# Tuning a minibinder against a Chryseobacterium transposase

The target is a Chryseobacterium protein annotated as a transposase or inactivated derivative, possibly just one domain of it. The binder's site ran from the target's N-terminus across a hydrophobic helical face to a neighboring loop.

Target sequence: MIPDYKQIYTDILKEKFPEKLIDTAIRLKLESLHSAIDILKFNQLIFGEPEFTVGFNNQRLRSYDEESILKILRYQKKNELTNLQLSHHFKISRNTITKWKTIFKL

Starting minibinder, 91 residues: QSLVEEFAEYAYGVLEFAASLGNRRSFALISERILKDAREFAREQGFSPSETRELMDSVEAAVRQERAELLAALAAALAEEEEEEEEEEEQ

This is the structural model for those sequences.
């Protein structure tokens, strides 16, 4: 079963933040929740930046699908970001970024 | 794979992912939705009260486990921040 994050966030917004559902930009972003990175960015839009950088282990790596990991690493190369800058931008630990690059040989 | 196993995979996967987003408020709201989904699933499947309680206990335990891991990650991050501040002051 693949989670329907669009419906999950829609229901949360209807109950807790109904005024945000009026915003056309928010509704458009809800329609585009296709990958883990889309969801991460939407979560930041609604709830703010992560409170801290979350470390990852092998079980946490399953929370980010391969497509999202590759999108994050491509974003790093495109914008010429260091691992520290990437870590701050996505609130993902530098150790996790290094593990991703090792696993995917990037 | 049974419907119960499929629901469990959904619920635990969402909880693990929500914790990875690093935001306590969003985790609380998403976990609240997952608990509602679990109760609705039990109702749709015609679970007895004892079967419903067993499912809810299991999902609640998963919520507690993932919340504890989120809080542990927060504590570790704050400790690293304090360590970095002490090193900068010594320099």
């Amino acid at each position: 079963m693949i989670p329907d994050y669009k419906q999950i966030y829609t229901d949360i917004l209807k109950e807790k933040f109904p005024e945000k559902l009026i915003d056309t930009a928010i509704r458009l972003k809800l329609e585009s929740l296709h990958s883990a990175i889309d969801i991460l960015k939407f979560n930041q839009l609604i709830f703010g930046e992560p409170e801290f950088t979350v470390g990852f282990n092998n079980q946490r790596l399953r929370s980010y699908d391969e497509e999202s990991i590759l999108k994050i690493l491509r974003y790093q190369k495109k914008n010429e970001l260091t691992n520290l800058q990437l870590s701050h931008h996505f609130k993902i630990s530098r150790n996790t970024i290094t593990k991703w690059k090792t696993i995917f040989k990037l | 794979q049974s419907l119960v196993e499929e629901f469990a995979e959904y619920a635990y996967g969402v909880l693990e992912f929500a914790a990875s987003l690093g935001n306590r408020r969003s985790f609380a709201l998403i976990s609240e939705r997952i608990l509602k989904d679990a109760r609705e699933f039990a109702r749709e499947q015609g679970f007895s009260p004892s079967e419903t309680r067993e499912l809810m206990d299991s999902v609640e335990a998963a919520v507690r486990q993932e919340r504890a891991e989120l809080l542990a990650a927060l504590a570790a991050a704050l400790a690293e921040e304090e360590e970095e501040e002490e090193e900068e002051e010594e320099q």

The binder's first two helices covered the target's Tyr5, Ile8, Ile12, Leu40 and Phe47, while its third helix rested against target Phe52. All structures and binding changes here were computed, not measured. Each mutant was built from and compared with the best design so far, called the parent sequence.

## 1. N23D+L70G

Binder Asn23, in the loop after helix 1, hydrogen-bonded to the backbone of target Phe47, and binder Leu70 lay against target Phe52. Predicted affinity for N23D+L70G fell sharply.

The mutant could not be placed reliably on the target. Aspartate lacks asparagine's hydrogen-bond donor, and glycine removes a side chain while loosening a helix, so either could have been responsible.

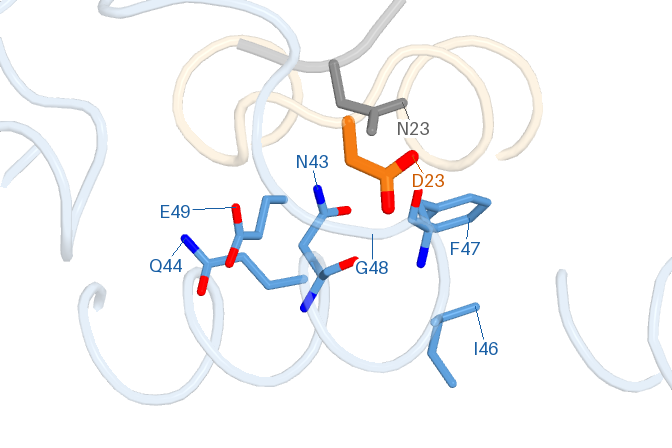
N23D laid onto the earlier pose near target Asn43 and Phe47, with the old side chain gray, the new one orange and target residues blue. The close-ups each come from a single predicted structure, whose polar contacts are dashed; the discussion ignores those that don't recur across predictions.

## 2. F17L+A73L

Binder Phe17, on helix 1, touched target Tyr5, Ala36, Ile39 and Ser63, while Ala73, on helix 3, met target Phe52. F17L+A73L strengthened predicted binding and became the parent sequence.

Leu17 kept Tyr5 and Ile39, Leu73 kept Phe52, and binder Val14 and Ala18 gained backbone hydrogen bonds to Tyr5. Perhaps the smaller residue let helix 1 settle closer, or the larger one covered Phe52 better.

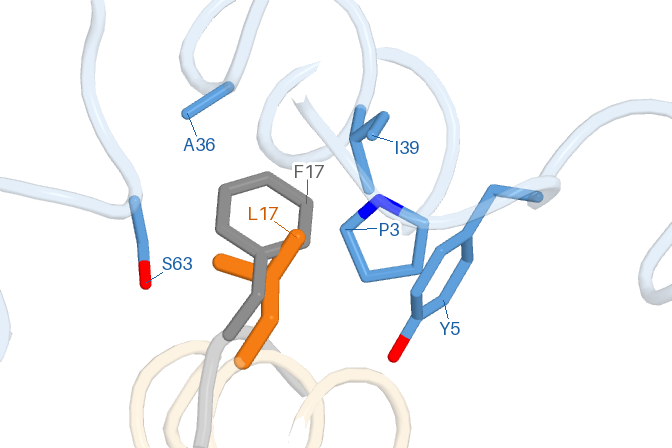
F17L beside target Tyr5, Ala36, Ile39 and Ser63.

## 3. E16L

Binder Glu16, on helix 1, lay against target Arg60 and made a backbone hydrogen bond with it. With E16L in place, the binder appeared to match the parent sequence in predicted affinity, and the substitution was not kept.

Leu16 only grazed Arg60, while binder Leu74 reached target Glu51. The original contact was probably dispensable.

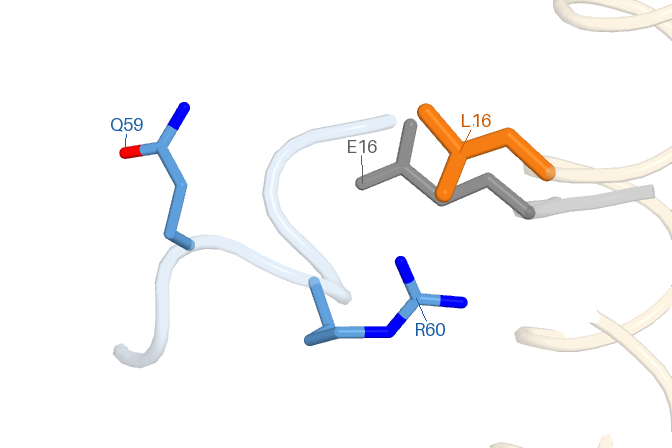
E16L beside target Gln59 and Arg60.

## 4. A18L+R25E

Binder Ala18 had a backbone hydrogen bond with target Tyr5, and Arg25, on helix 2, brushed target Phe17 and Glu51. The A18L+R25E mutant's computed affinity was far lower than that of the parent sequence.

No dependable binding geometry emerged. Leucine may have crowded Tyr5, or the new negative charge may have repelled Glu51.

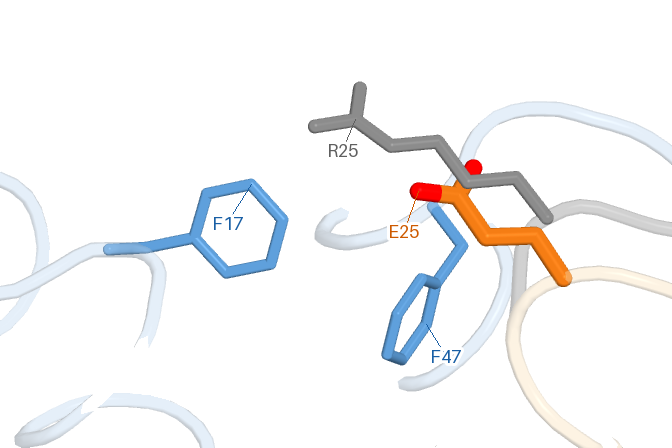
R25E near target Phe17 and Phe47.

## 5. A19E+R33M+E69D

Binder Ala19 and Glu69 both skimmed target Arg60, while Arg33, on helix 2, rested on target Asp11 and Ile12. A19E+R33M+E69D was predicted to be a strongly affinity-reducing change.

Met33 kept those neighbors and added target Glu15, Glu19 grazed Phe52 and Arg60, and Asp69 had no lasting partner. The binder shifted, losing its Ala18 and Ile30 contacts with target Tyr5. Removing a positive charge beside two target acids is one plausible cause.

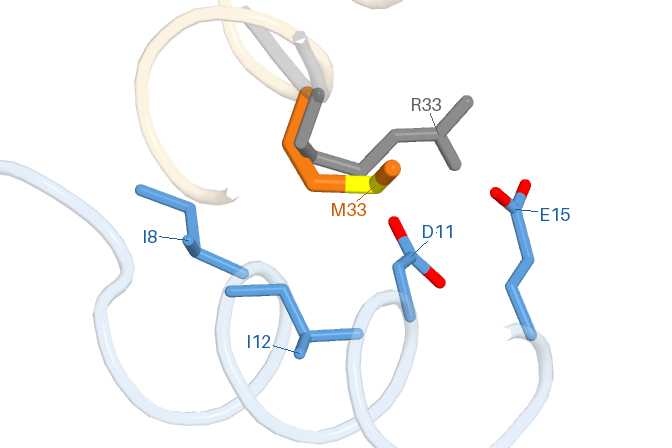
R33M among target Ile8, Asp11, Ile12 and Glu15.

## 6. V14M+L21T+K36R

On helix 1, binder Val14 touched target Pro3, Tyr5 and Ile8, and Leu21 touched Ile39, Leu40 and Asn43. Binder Lys36 formed a salt bridge with target Glu15. As long as V14M+L21T+K36R was included, the binder was expected to underperform the parent sequence badly.

Arg36 preserved the bridge, but Met14 lost the backbone hydrogen bond to Tyr5, Thr21 reached only Asn43, and the binder moved. Threonine was possibly too short and polar to cover Ile39 and Leu40.

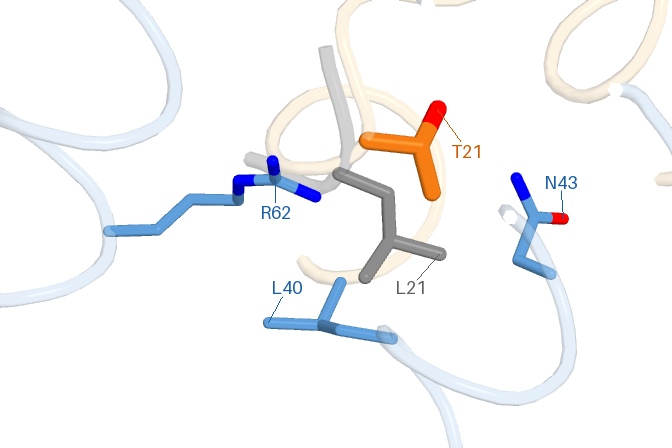
L21T near target Leu40, Asn43 and Arg62, with the old binder laid onto the new pose.

## 7. E66D

Binder Glu66, on helix 3, formed a salt bridge with target Arg60. Predicted affinity for E66D went down.

Asp66 found no stable partner, and the binder shifted, losing its backbone hydrogen bonds to target Tyr5. Aspartate has the same charge but is one methylene shorter, which suggests that reach mattered.

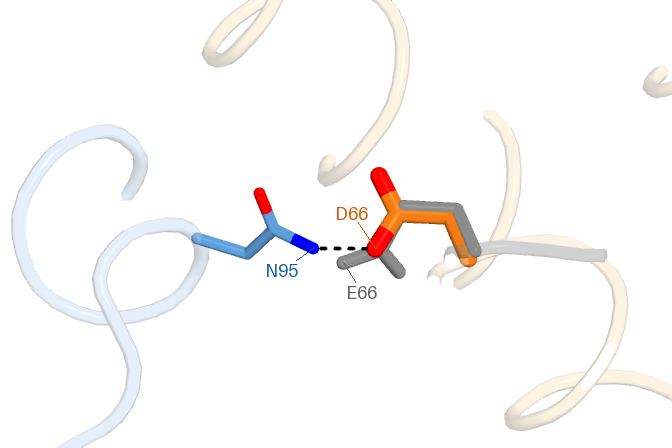
E66D and target Asn95, with the old binder laid onto the new pose.

## 8. G22Y

Binder Gly22, in the loop after helix 1, made a backbone-to-backbone hydrogen bond with target Glu51. G22Y weakened modelled binding.

Tyr22 kept that bond and added contacts with target Pro50 and Val54, but binder Ile30 came away from target Tyr5 and Ile8. Glycine may have allowed a turn that seated helix 2 better.

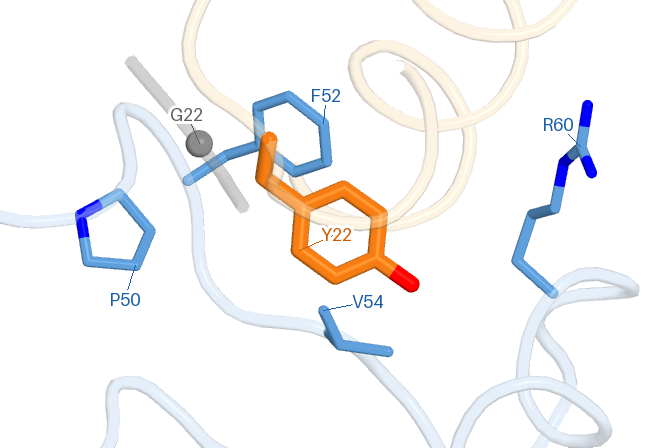
G22Y near target Pro50, Phe52, Val54 and Arg60.

## 9. S26K+L29M

On helix 2, binder Ser26 hydrogen-bonded to target Asn43 and touched Phe47, while Leu29 nestled among target Ile12, Lys16, Phe17 and Phe47. With S26K+L29M in place, the binder appeared to fall far short of the parent sequence in predicted affinity.

The modelled complex was too uncertain to interpret. A long, charged lysine seems a poor fit for serine's small space, though methionine may have contributed.

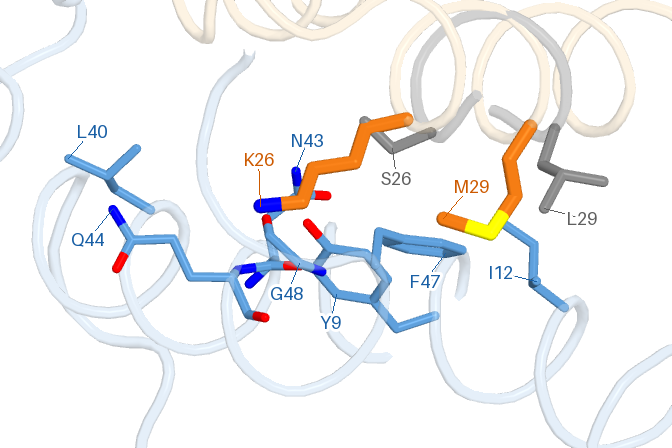
S26K+L29M laid onto the earlier pose near target Ile12, Asn43 and Phe47.

## 10. Y10F+I30M+L70Y

Binder Tyr10 touched target Asp4, Ile30 touched Tyr5 and Ile8, and Leu70 touched Phe52. The Y10F+I30M+L70Y mutant's computed affinity was lower than that of the parent sequence.

Phe10 spread across the target's Ile2, Pro3, Asp4 and Ile8, Met30 added Tyr9 and Ile12, and Tyr70 stayed on Phe52. However, binder Val14, Ala18 and Leu21 lost contacts, so the new packing may have come at the expense of helix 1's fit.

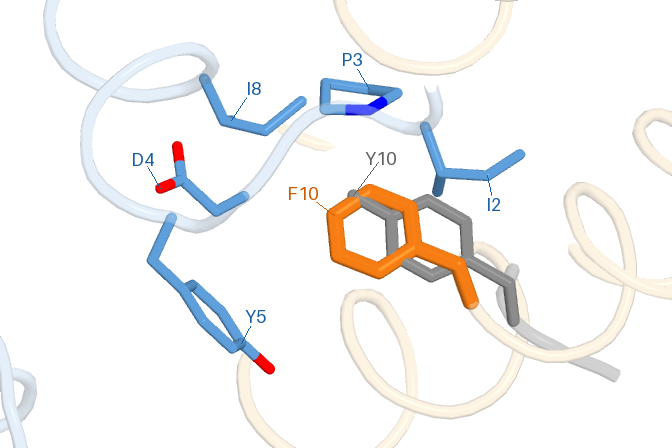
Y10F beside target Ile2, Pro3, Asp4, Tyr5 and Ile8.

## 11. R24A+S50D

Binder Arg24, at the start of helix 2, held target Glu51 through a salt bridge, packing and a backbone hydrogen bond. Binder Ser50 had no consistent target contact. R24A+S50D was predicted to be an affinity-reducing change.

Ala24 hardly reached Glu51, Asp50 remained unengaged, and the binder shifted. The missing charge pair is the likelier explanation.

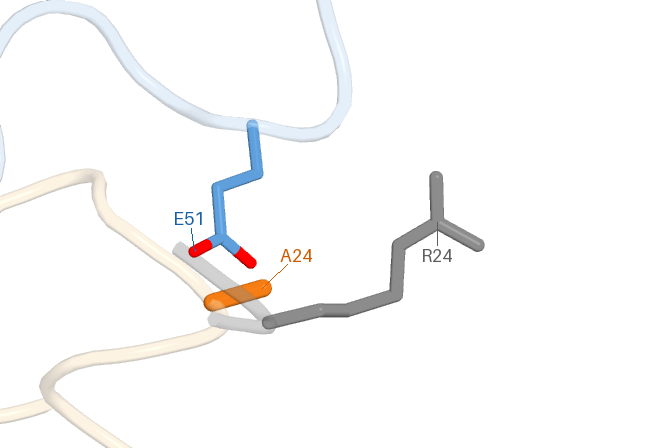
R24A beside target Glu51.

## 12. E9D+Y10R+D37Y

Binder Glu9 had no regular partner, Tyr10 touched target Asp4, and Asp37, on helix 2, sat close to the like-charged target Asp11. With E9D+Y10R+D37Y included, the binder was expected to outbind the parent sequence, and this mutant replaced it.

Tyr37 lay across target Met1, Pro3, Ile8 and Asp11, hydrogen-bonding to Asp11 and the Gln7 backbone. Arg10 met target Ile2 and bonded to the Pro3 backbone, while Asp9 stayed free. Trading charge repulsion for packing and hydrogen bonds probably helped, although D37Y was never tested alone.

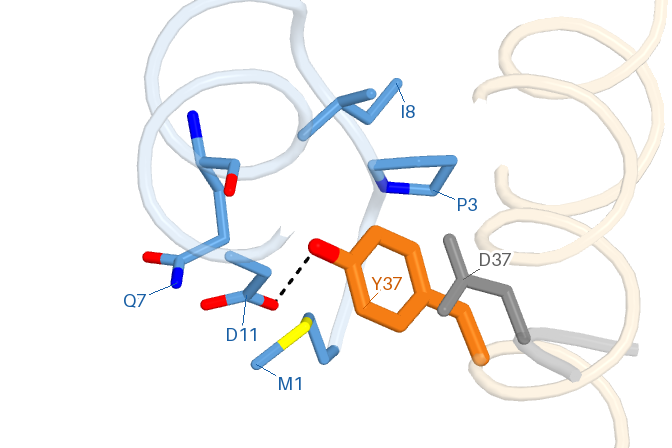
D37Y among target Met1, Pro3, Gln7, Ile8 and Asp11.

## 13. A18V+A19V+E69K

Binder Ala18 had its backbone hydrogen bond with target Tyr5, while Ala19 and Glu69 made no persistent contacts. Predicted affinity for A18V+A19V+E69K dropped.

None of the new residues engaged the target steadily, and binder Val14 also lost its bond to Tyr5. Branched valines suit helices less well than alanines and may have disturbed this close approach.

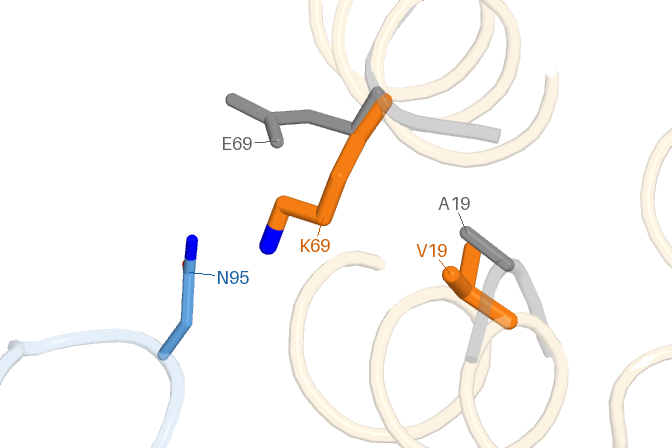
A19V+E69K and target Asn95, with the old binder laid onto the new pose.

## 14. L21E+Y37M+L73E

Binder Leu21 touched target Leu40 and Asn43, Tyr37 spanned the patch from Met1 to Asp11, and Leu73 touched Phe52 and Arg60. L21E+Y37M+L73E weakened predicted binding.

Glu21 hydrogen-bonded to target Tyr9 and Asn43, and Glu73 gained a salt bridge with Arg60 and a bond to the Gly55 backbone. Met37 retained only Ile8. The new polar contacts apparently did not repay the loss of the tyrosine and the cost of placing charges against hydrophobic surface.

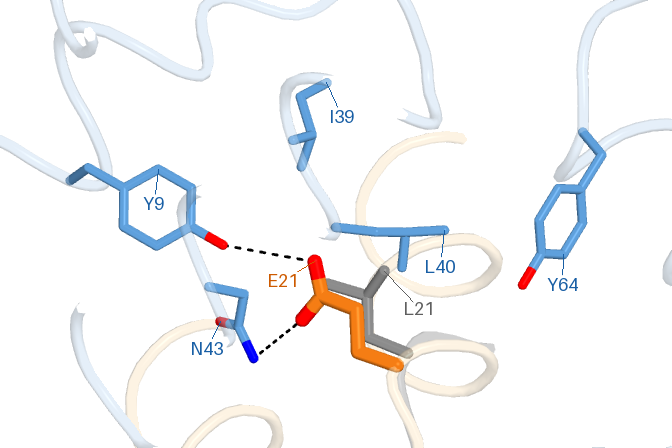
L21E among target Tyr9, Ile39, Leu40, Asn43 and Tyr64.

## 15. L17I+R25Y+L29N

Binder Leu17 touched target Tyr5, Ala36 and Ile39, Arg25 lay on target Phe17 and Phe47, and Leu29 met Ile12, Lys16 and Phe47. With L17I+R25Y+L29N in place, the binder appeared to trail the parent sequence in modelled affinity.

Ile17 lost Ala36, and Tyr25 lost target Phe17. Asn29 kept its neighbors and hydrogen-bonded to Lys16, but its polar amide may have suited Ile12 and Phe47 poorly.

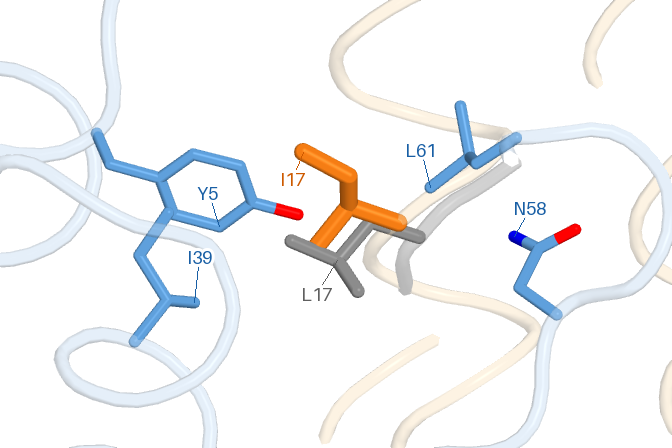
L17I near target Tyr5, Ile39, Asn58 and Leu61, with the old binder laid onto the new pose.

## 16. L74V+A77I

Binder Leu74 and Ala77, on helix 3, both rested against target Phe52. The L74V+A77I mutant's computed affinity was lower than that of the parent sequence.

Both replacements still touched Phe52, so the contacts do not explain the result. Branching close to the backbone may have strained the helix.

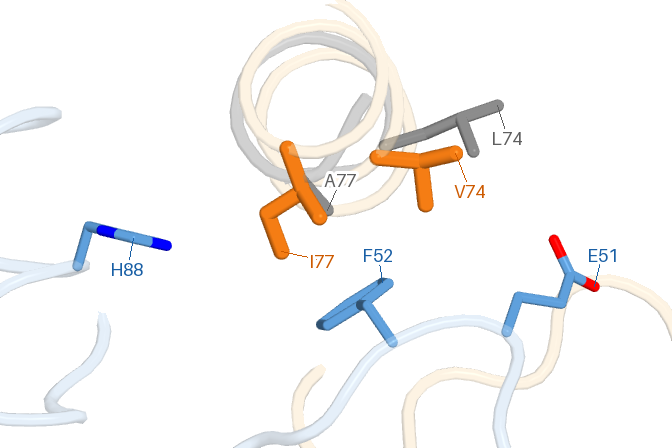
L74V+A77I near target Glu51, Phe52 and His88, with the old binder laid onto the new pose.

## 17. I30V

Binder Ile30, on helix 2, leaned on target Ile8. I30V was predicted to be an affinity-reducing change.

Val30 touched the same residue, so no lost partner accounts for the drop. With one carbon fewer, it presumably filled the space less snugly.

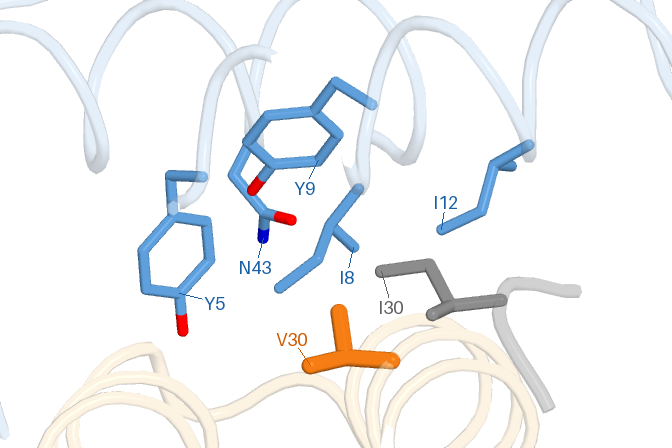
I30V near target Tyr5, Ile8, Tyr9 and Ile12.

## 18. R10V+R25L

Binder Arg10 touched target Ile2 and Pro3, hydrogen-bonding to the latter's backbone, and Arg25 lay on target Phe17 and Phe47. With R10V+R25L included, the binder was expected to track the parent sequence closely, and the pair was not adopted.

Val10 kept the packing without the hydrogen bond, Leu25 kept Phe47, and binder Phe41 reached target Met1 and Ile2. Neither positive charge seemed essential, though gains could have masked losses.

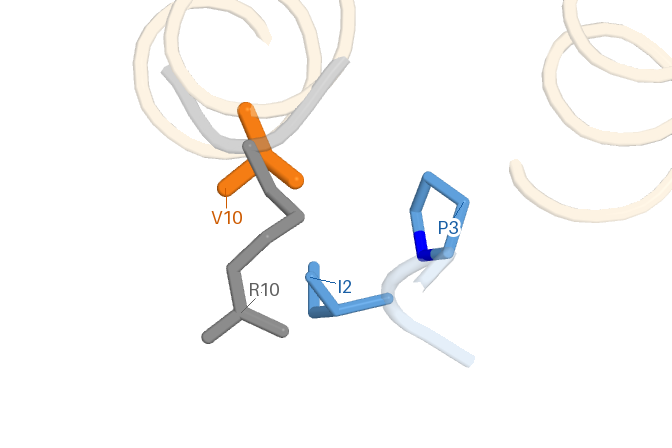
R10V beside target Ile2 and Pro3, with the old binder laid onto the new pose.

## 19. L70F

In the current parent sequence, binder Leu70 no longer made steady contact with the target. Predicted affinity for L70F went up, and the substitution was kept.

Phe70 reached target Phe52, while contacts around the target's N-terminus rearranged. The larger ring probably closed a gap. The similar tyrosine in mutant 10 had come with other substitutions and a different parent, so that result does not contradict this one.

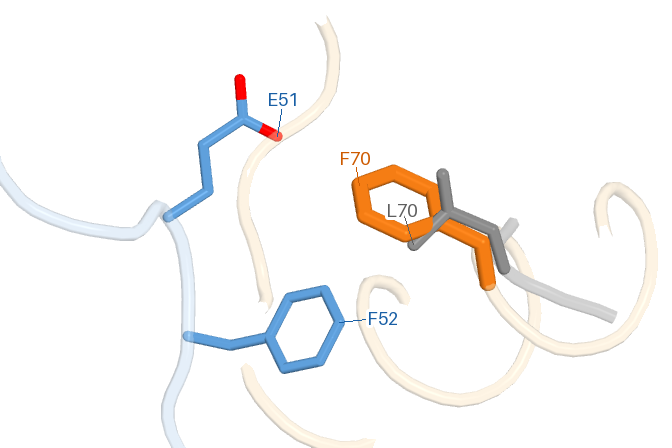
L70F beside target Glu51 and Phe52.

## What this target wants

The best design carried E9D+Y10R+F17L+D37Y+L70F+A73L and was predicted to bind far better than the starting one.

Final sequence: QSLVEEFADRAYGVLELAASLGNRRSFALISERILKYAREFAREQGFSPSETRELMDSVEAAVRQERAEFLALLAAALAEEEEEEEEEEEQ

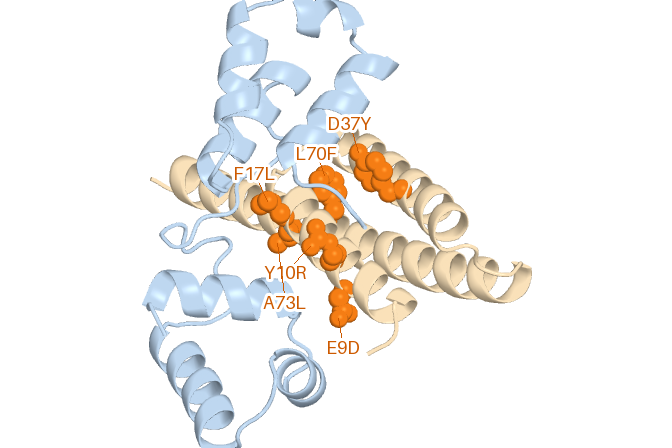
The final complex, with the target pale blue, the binder pale orange and side chains that differ from the start as orange spheres.

The predictions favored a closely fitted hydrophobic center: binder Val14, Leu17, Leu21, Leu29 and Ile30 against target Tyr5, Ile8, Ile12, Ile39, Leu40 and Phe47. On helix 3, they favored Phe70, Leu73, Leu74 and Ala77 around target Phe52. Small residues were preferred at binder positions 18, 22 and 26, along with Asn23 to bond to the target's backbone.

At the rim, the favored designs set binder Arg24, Arg33 and Lys36 against target Glu51, Asp11 and Glu15, and used tyrosine at position 37 to both pack and hydrogen-bond. Position 66 did better with glutamate than with the shorter aspartate, whereas positions 10, 16 and 25 tolerated some hydrophobic replacements.

The predictions argued against polar residues in the hydrophobic center, acids beside the target's acids, and bulk at tight turns or near Tyr5, although much of that evidence came from combined substitutions. Extra contacts often failed to pay when they came with a poorer fit elsewhere.